Substitutions in a minibinder against a Bacteroides toprim domain-containing protein

The target is a toprim domain-containing protein from Bacteroides.

Target sequence: MDRRQSSVLVFEGFMDYLSYLALKKGQAVPDCVVLNSVANLPKAVDILRSYGQVCCFLDNDEAGRKAVEDIGRQCEKVIDKAVHYLPHKDLNEFLQERIKSSLADRTKLGQACG

Starting binder sequence: PKVYNIGYKIPNPEEKTLEELAQEVLEDDISKNKNISPEQRRRFFKMLEELVKQGVIKIIPASQ

Backbone model:
Amino acid sequence: MDRRQSSVLVFEGFMDYLSYLALKKGQAVPDCVVLNSVANLPKAVDILRSYGQVCCFLDNDEAGRKAVEDIGRQCEKVIDKAVHYLPHKDLNEFLQERIKSSLADRTKLGQACG
Amino acid sequence: PKVYNIGYKIPNPEEKTLEELAQEVLEDDISKNKNISPEQRRRFFKMLEELVKQGVIKIIPASQ
């Protein structure tokens, strides 16, 4: 197996990476790159090119969208995953809302009609 | 699976206790998001505890 048939995930911050791990609940995850600012993208390009596709989990703002475009110019296959957590700004905000909603649902299930 | 941490100064989680890792990640993220509530911080800490208990993230055990 070579890396060209595997995915790499790209995160803007380490908190986003940790949030992804929490959402996966211990399931196996692909290799990941944490940029710690989209300004560091040039340092990551060679790593990203070694994979078959790049899945971006960047912020839902201008800088994040521009970074996806930059990656797309330098890598053959780029998938923007930020649409999965709209309208939230980032993956951690999405996770926080899911945890809050899940706790509310459990409370309502405890009141379930009989 | 490999994690490439580009330009981030925080050492690998394996060099941190749970509290140290949470503090450093929250402090770095606070510089970007000024308004993290105490409730959000508590949930984030609980999330990290779950990841460690499940073996998803490895840290050093509390020593003192």
């Amino acid at each position: 197996m070579d890396r060209r048939q595997s995915s790499v995930l790209v995160f803007e911050g380490f908190m986003d990476y940790l949030s992804y791990l929490a959402l996966k609940k211990g399931q196996a995850v692909p290799d990941c790159v944490v940029l710690n600012s989209v300004a560091n993208l040039p340092k990551a390009v060679d790593i990203l090119r070694s994979y078959g596709q790049v899945c971006c989990f960047l912020d839902n703002d201008e800088a994040g969208r521009k970074a996806v475009e930059d990656i797309g110019r330098q890598c053959e296959k780029v998938i923007d995953k930020a649409v999965h957590y709209l309208p939230h700004k980032d993956l951690n905000e999405f996770l926080q809302e899911r945890i809050k909603s899940s706790l509310a649902d459990r409370t309502k299930l405890g009141q379930a009609c009989g | 699976p490999k994690v490439y941490n580009i330009g981030y100064k925080i050492p690998n989680p394996e060099e941190k206790t749970l509290e140290e890792l949470a503090q450093e990640v929250l402090e770095d993220d606070i510089s970007k998001n000024k308004n993290i509530s105490p409730e959000q911080r508590r949930r984030f800490f609980k999330m990290l505890e779950e990841l460690v208990k499940q073996g998803v993230i490895k840290i050093i055990p509390a020593s003192q």

All structures and outcomes described here come from computation, and no affinity has been measured.

The first variant changes binder Lys32 to Arg and is predicted to bind much more tightly, becoming the working design. Lys32, in the first helix, has no stable target contact, whereas the arginine grazes target Glu12, Gly13, Asn36 and Ser37. Binder Lys34 gains a salt bridge to target Asp59, and Val25 meets target Phe14, although Leu26 leaves target Met15. The benefit may owe as much to these adjustments as to the arginine's own light contacts.

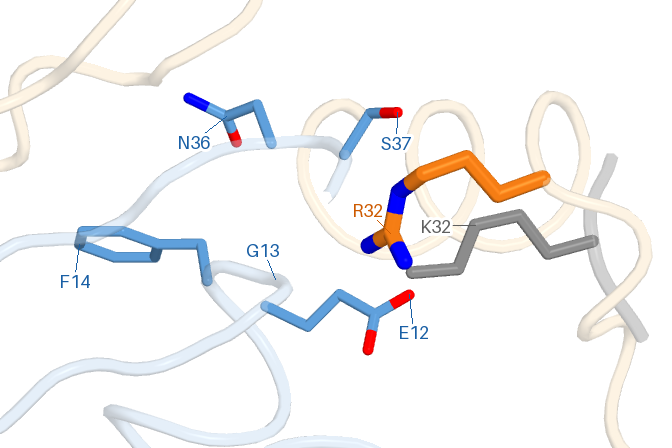
Lys32 to Arg near target Glu12, Gly13, Asn36 and Ser37, with the old side chain gray, the new one orange and target residues blue. These views use one predicted model apiece and draw its polar contacts as dashes; the discussion ignores those that don't recur across predictions.

Leu48 to Ala, in the binder's second helix, is expected to reduce affinity. The leucine rests against target Leu18, while alanine makes no lasting contact. The binder shifts, and its Pro13 and Val25 lose target Phe14. A methyl group is probably too short to reach this hydrophobic surface, and Leu48 is retained.

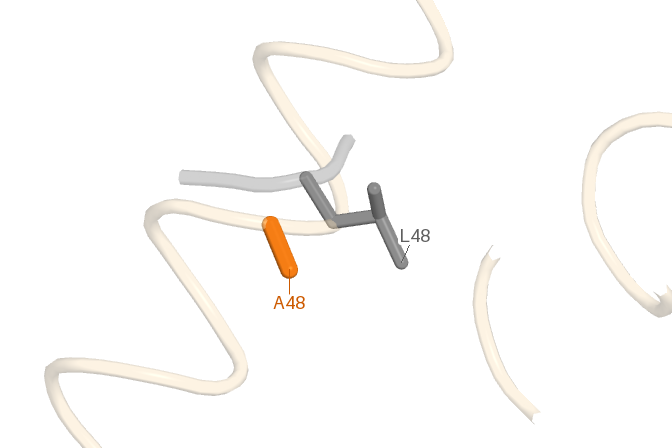
Leu48 to Ala, with the old binder superimposed on the new pose and no target residue close enough to draw.

With Pro1 to Ile and Leu48 to Met, predicted binding is much weaker. Like proline, the terminal isoleucine only brushes target Val29, Pro30 and Asp31, though it also nears Tyr17. Methionine trades target Leu18 for Phe14 as the binder moves. The contacts do not show which substitution is responsible, and neither is kept.

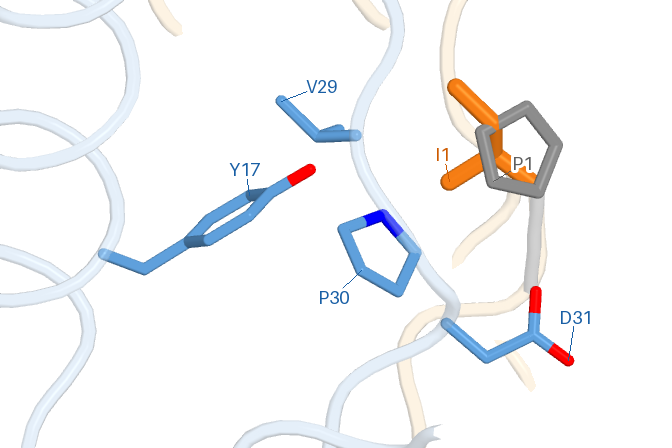
Pro1 to Ile beside target Tyr17, Val29, Pro30 and Asp31.

A variant combining Pro1 to Gln with Asn5 to Leu is predicted to bind better and becomes the working design. Position 1 remains peripheral. In the binder's first strand, Asn5 only skims target Phe14 and Val34, whereas leucine sits firmly against both. The pose shifts, bringing binder Leu26 onto target Phe14 and Leu18. A better hydrophobic match at position 5 is plausible, but its effect is not isolated.

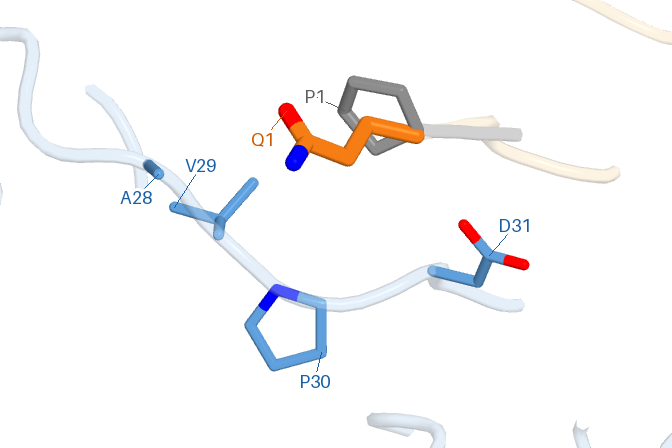
Pro1 to Gln beside target Ala28, Val29, Pro30 and Asp31.

Ile30 to Leu, Met47 to His and Ile60 to Lys are together predicted to be very harmful. Position 30 loses target Met15, and position 60 loses a slight contact with target Ile47. Binder Met47 lies against target Leu18, Leu21 and Ala22; histidine keeps Leu18 but turns to Met15 and a hydrogen bond with Ser19. That bond may be poor compensation for the lost nonpolar contacts. All three substitutions are dropped.

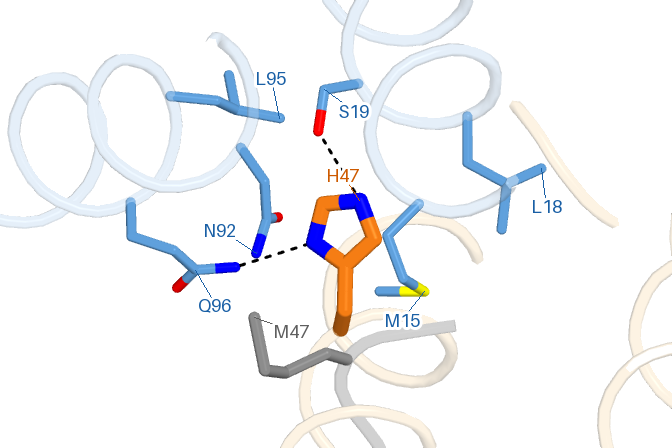
Met47 to His near target Met15, Leu18 and Ser19, with the old binder superimposed on the new pose.

Predicted binding is stronger with Tyr4 to Ile and Asp28 to Gln, and both are carried forward. Isoleucine preserves the strand's backbone hydrogen bonds to target Cys32 and Val34 and its contact with target Ile47, while giving up target Val33. Position 28 has no persistent contact in either form. Binder Gly7 and Tyr8 gain hydrogen bonds to target Asn36 and the Phe14 backbone, respectively. Beta-branched residues favor strands, so isoleucine may help seat this segment.

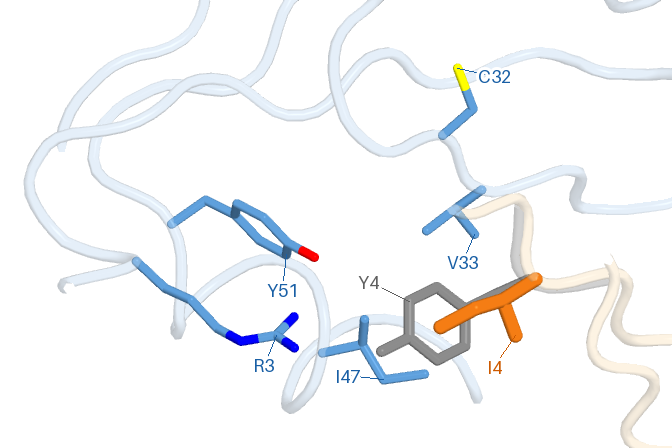
Tyr4 to Ile among target Cys32, Val33, Ile47 and Tyr51.

The combination of Val3 to Leu, Leu5 to Ser and Asn35 to Leu is predicted to bind far more weakly and is discarded. In the working design, Val3 contacts target Tyr17 and Cys32, Leu5 covers target Phe14 and Val34, and Asn35 has no regular partner. The variant cannot be placed reliably on the target, so its contacts are unknown. Losing the hydrophobic side chain at position 5 is one possible cause.

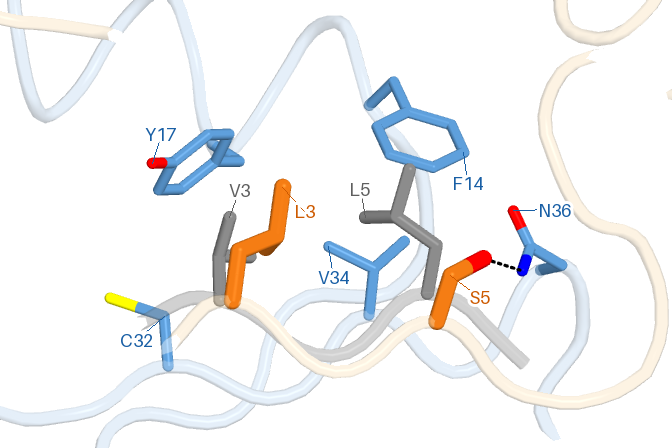
Val3 to Leu and Leu5 to Ser, with target Phe14, Tyr17, Cys32 and Val34.

Leu5 to Phe, Val25 to Phe and Asn35 to Ile are jointly expected to reduce affinity sharply. Binder Phe5 adds target Tyr17 to the leucine's partners, Phe25 touches target Phe14 as valine does, and position 35 stays unengaged. However, binder Leu26 loses target Leu18, and Arg32 loses the hydrogen bond it has by now formed with target Asn36. The added rings may crowd target Phe14 and displace the first helix. The working design is unchanged.

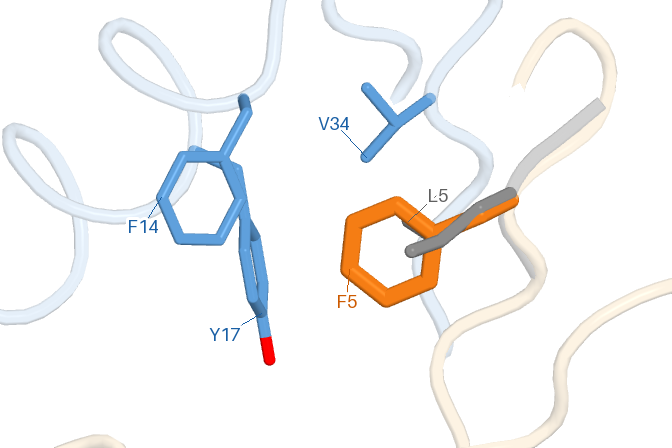
Leu5 to Phe against target Phe14, Tyr17 and Val34.

With Gln1 to Phe and Ile4 to Leu, the binder is predicted to bind worse, and neither is adopted. Phenylalanine exchanges the glutamine's contact with target Val29 for glancing ones with Asp31, Cys32, Ile47 and Tyr51. Leucine maintains the backbone pairing but loses target Ile47. Binder Lys2 gains a salt bridge to target Asp31 while losing a backbone hydrogen bond there, so the start of the strand may sit less favorably.

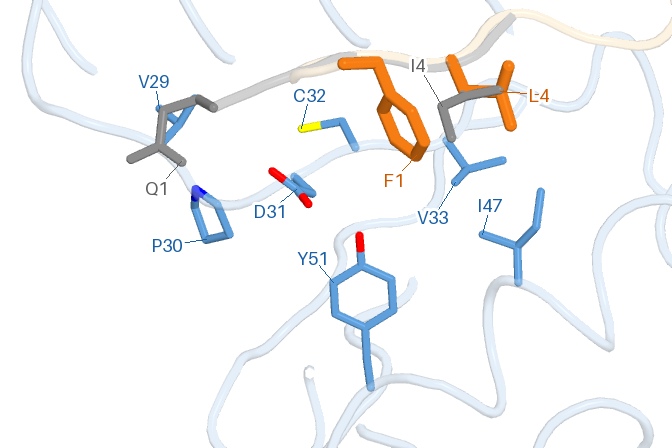
Ile4 to Leu and Gln1 to Phe near target Val29, Asp31, Ile47 and Tyr51.

Gln1 to Pro, Ile30 to Phe and Gln40 to Leu are together expected to enhance affinity, and this variant becomes the working design. The restored proline makes only faint contact. Binder Phe30 settles against target Met15, and Leu40 against target Leu95 and Gln96, where their predecessors make only slight contact. Binder Phe44 also gains target Ser19 and Leu95. Fuller nonpolar coverage of the target's helices probably contributes, although the substitutions cannot be credited separately.

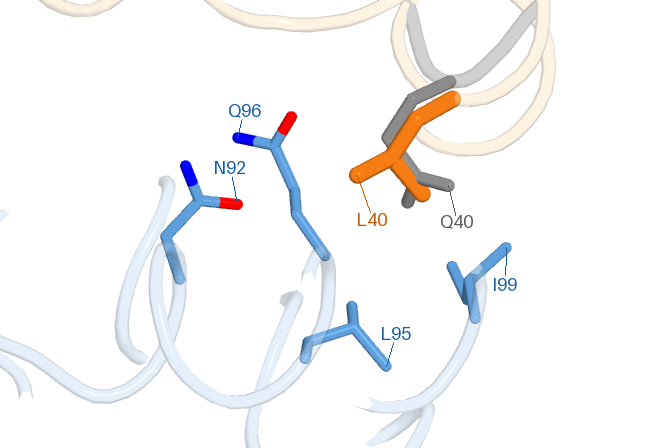
Gln40 to Leu beside target Asn92, Leu95, Gln96 and Ile99.

Predicted binding is much weaker with Leu40 to Trp and Leu48 to Trp. Trp40 retains the leucine's partners and adds target Ala22 and Ile99. Trp48 contacts target Phe14, as Leu48 does in the current pose, while binder Leu26 loses target Leu18. The large rings may disturb how the binder's helices fit despite the added contacts, and both leucines are retained.

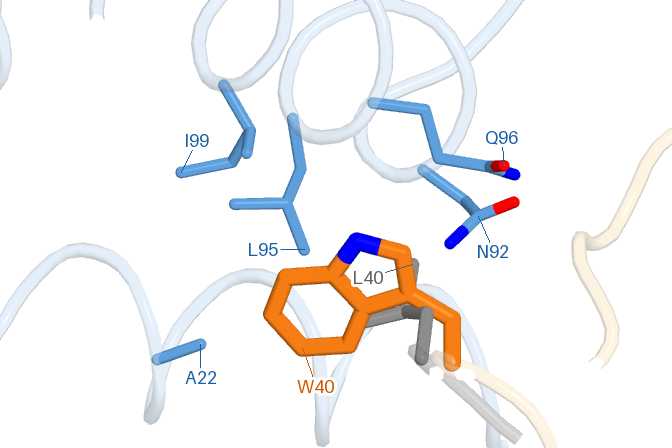
Leu40 to Trp among target Ala22, Leu95, Gln96 and Ile99.

A variant with Val3 to Trp and Phe30 to Leu is predicted to bind much worse and is set aside. Tryptophan keeps target Tyr17 and Cys32, reaches target Phe14 and forms a hydrogen bond to Tyr17. Leucine still contacts target Met15. These contacts do not explain the decline.

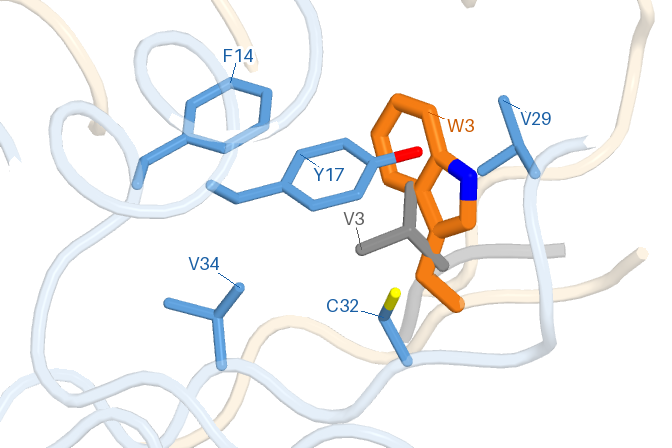
Val3 to Trp with target Phe14, Tyr17 and Cys32.

Arg32 to Lys with Asn35 to Gly leaves predicted binding about the same, so the working design stays. Lysine makes the same hydrogen bond to target Asn36 as arginine, and loop position 35 remains at the fringe of target Gln96. Despite the earlier gain from arginine, either long basic side chain appears able to serve in this setting.

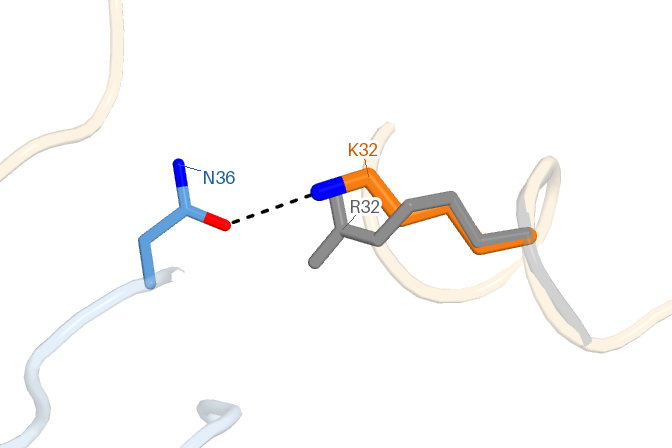
Arg32 to Lys beside target Asn36.

Leu5 to Tyr and Gly7 to Pro are together predicted to be very harmful and are not kept. Tyrosine retains target Phe14 and Val34 and adds a hydrogen bond to target Asn36. Proline, which has no amide hydrogen and restricts the backbone, loses the glycine's backbone hydrogen bond to Asn36. Binder Lys2, Val3 and Ile6 each lose side-chain packing as well, suggesting a loosened strand.

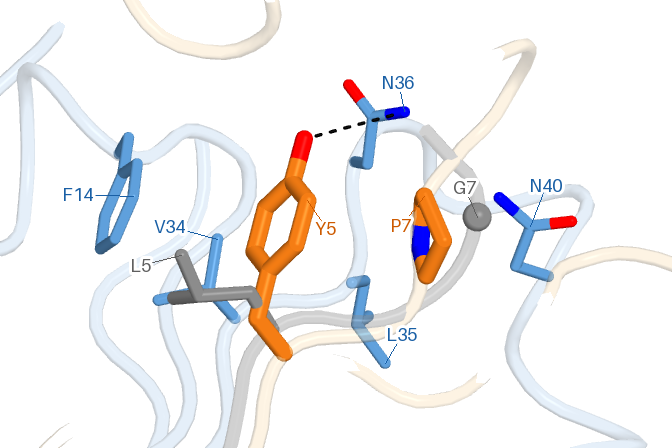
Leu5 to Tyr and Gly7 to Pro near target Phe14, Val34, Asn36 and Asn40.

With Ile6 to Val and Gly7 to Lys, the variant is predicted to bind more weakly. Both positions keep their backbone hydrogen bonds. The shorter valine contacts target Val34 and Leu35 but no longer reaches Lys43 or Ala44. The new lysine lies against target Asn40 and Lys43, bringing like charges together. Lost packing and repulsion could each contribute, and Ile6 and Gly7 remain.

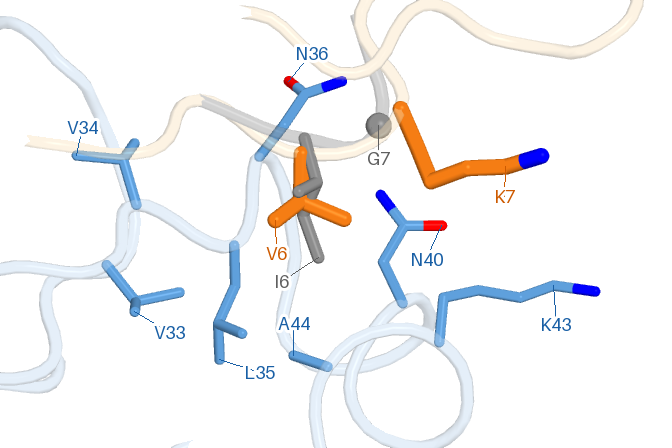
Ile6 to Val and Gly7 to Lys near target Val34, Leu35, Asn40, Lys43 and Ala44.

Asp29 to Pro with Ile36 to Lys is expected to reduce affinity greatly, and the pair is discarded. Binder Asp29 hydrogen bonds to the backbone of target Phe14 and Met15; proline loses these contacts and may distort the first helix. Lysine gives up the isoleucine's light touch on target Met15 and Gln96. Binder Leu26, Phe30 and Arg32 also lose contacts, consistent with Asp29 helping to anchor that helix.

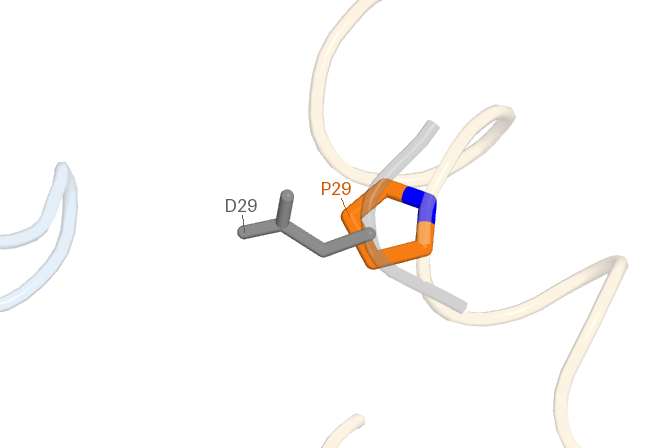
Asp29 to Pro, with the old binder superimposed on the new pose and no target residue close enough to draw.

Ile4 to Val and Leu5 to Met are together predicted to be harmless, with no clear gain, and are not adopted. Valine preserves the backbone pairing while losing target Ile47, which suggests that this contact is dispensable. Methionine covers target Phe14 and Val34 as leucine does.

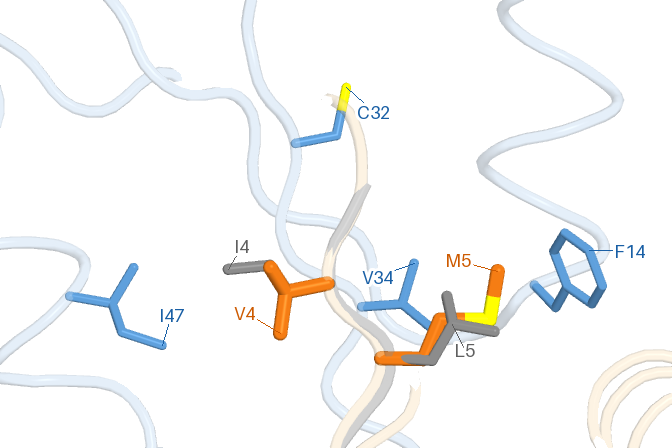
Ile4 to Val and Leu5 to Met with target Phe14, Cys32, Val34 and Ile47.

The best design overall carries Tyr4 to Ile, Asn5 to Leu, Asp28 to Gln, Ile30 to Phe, Lys32 to Arg and Gln40 to Leu. Its interface is modelled with confidence, and it is predicted to bind much more tightly than the starting binder.

Final binder sequence: PKVILIGYKIPNPEEKTLEELAQEVLEQDFSRNKNISPELRRRFFKMLEELVKQGVIKIIPASQ

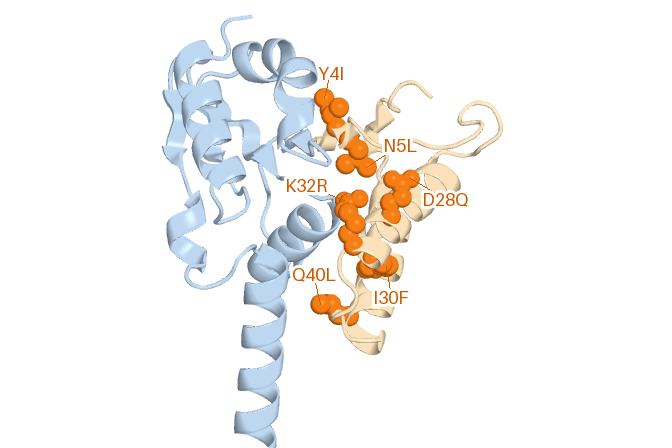
The final complex, with the target pale blue, the binder pale orange and side chains that differ from the start as orange spheres.

For this target, the predictions favor a binder strand that pairs through the backbone of positions 2, 4 and 6 with target Cys32 and Val34. Its preferred side chains are valine at 3, a beta-branched residue at 4, leucine or methionine at 5 against target Phe14 and Val34, and isoleucine at 6 toward target Leu35, Lys43 and Ala44. Glycine at 7 and arginine or lysine at 32 hydrogen bond to target Asn36, while Tyr8 and Asp29 engage the target backbone around Phe14.

On the binder's helices, the predictions favor nonpolar residues: Val25, Leu26, Phe30, Phe44, Met47, Leu48 and Leu51 over target Phe14, Met15, Leu18 and Leu21, and Leu40 against target Leu95 and Gln96. They disfavor shortening Leu48 to alanine. Evidence from combined substitutions, which is less direct, also argues against aromatic rings at binder positions 3, 5, 25, 40 and 48, polar residues at 5 and 47, proline at 7 or 29, and a positive charge next to target Lys43.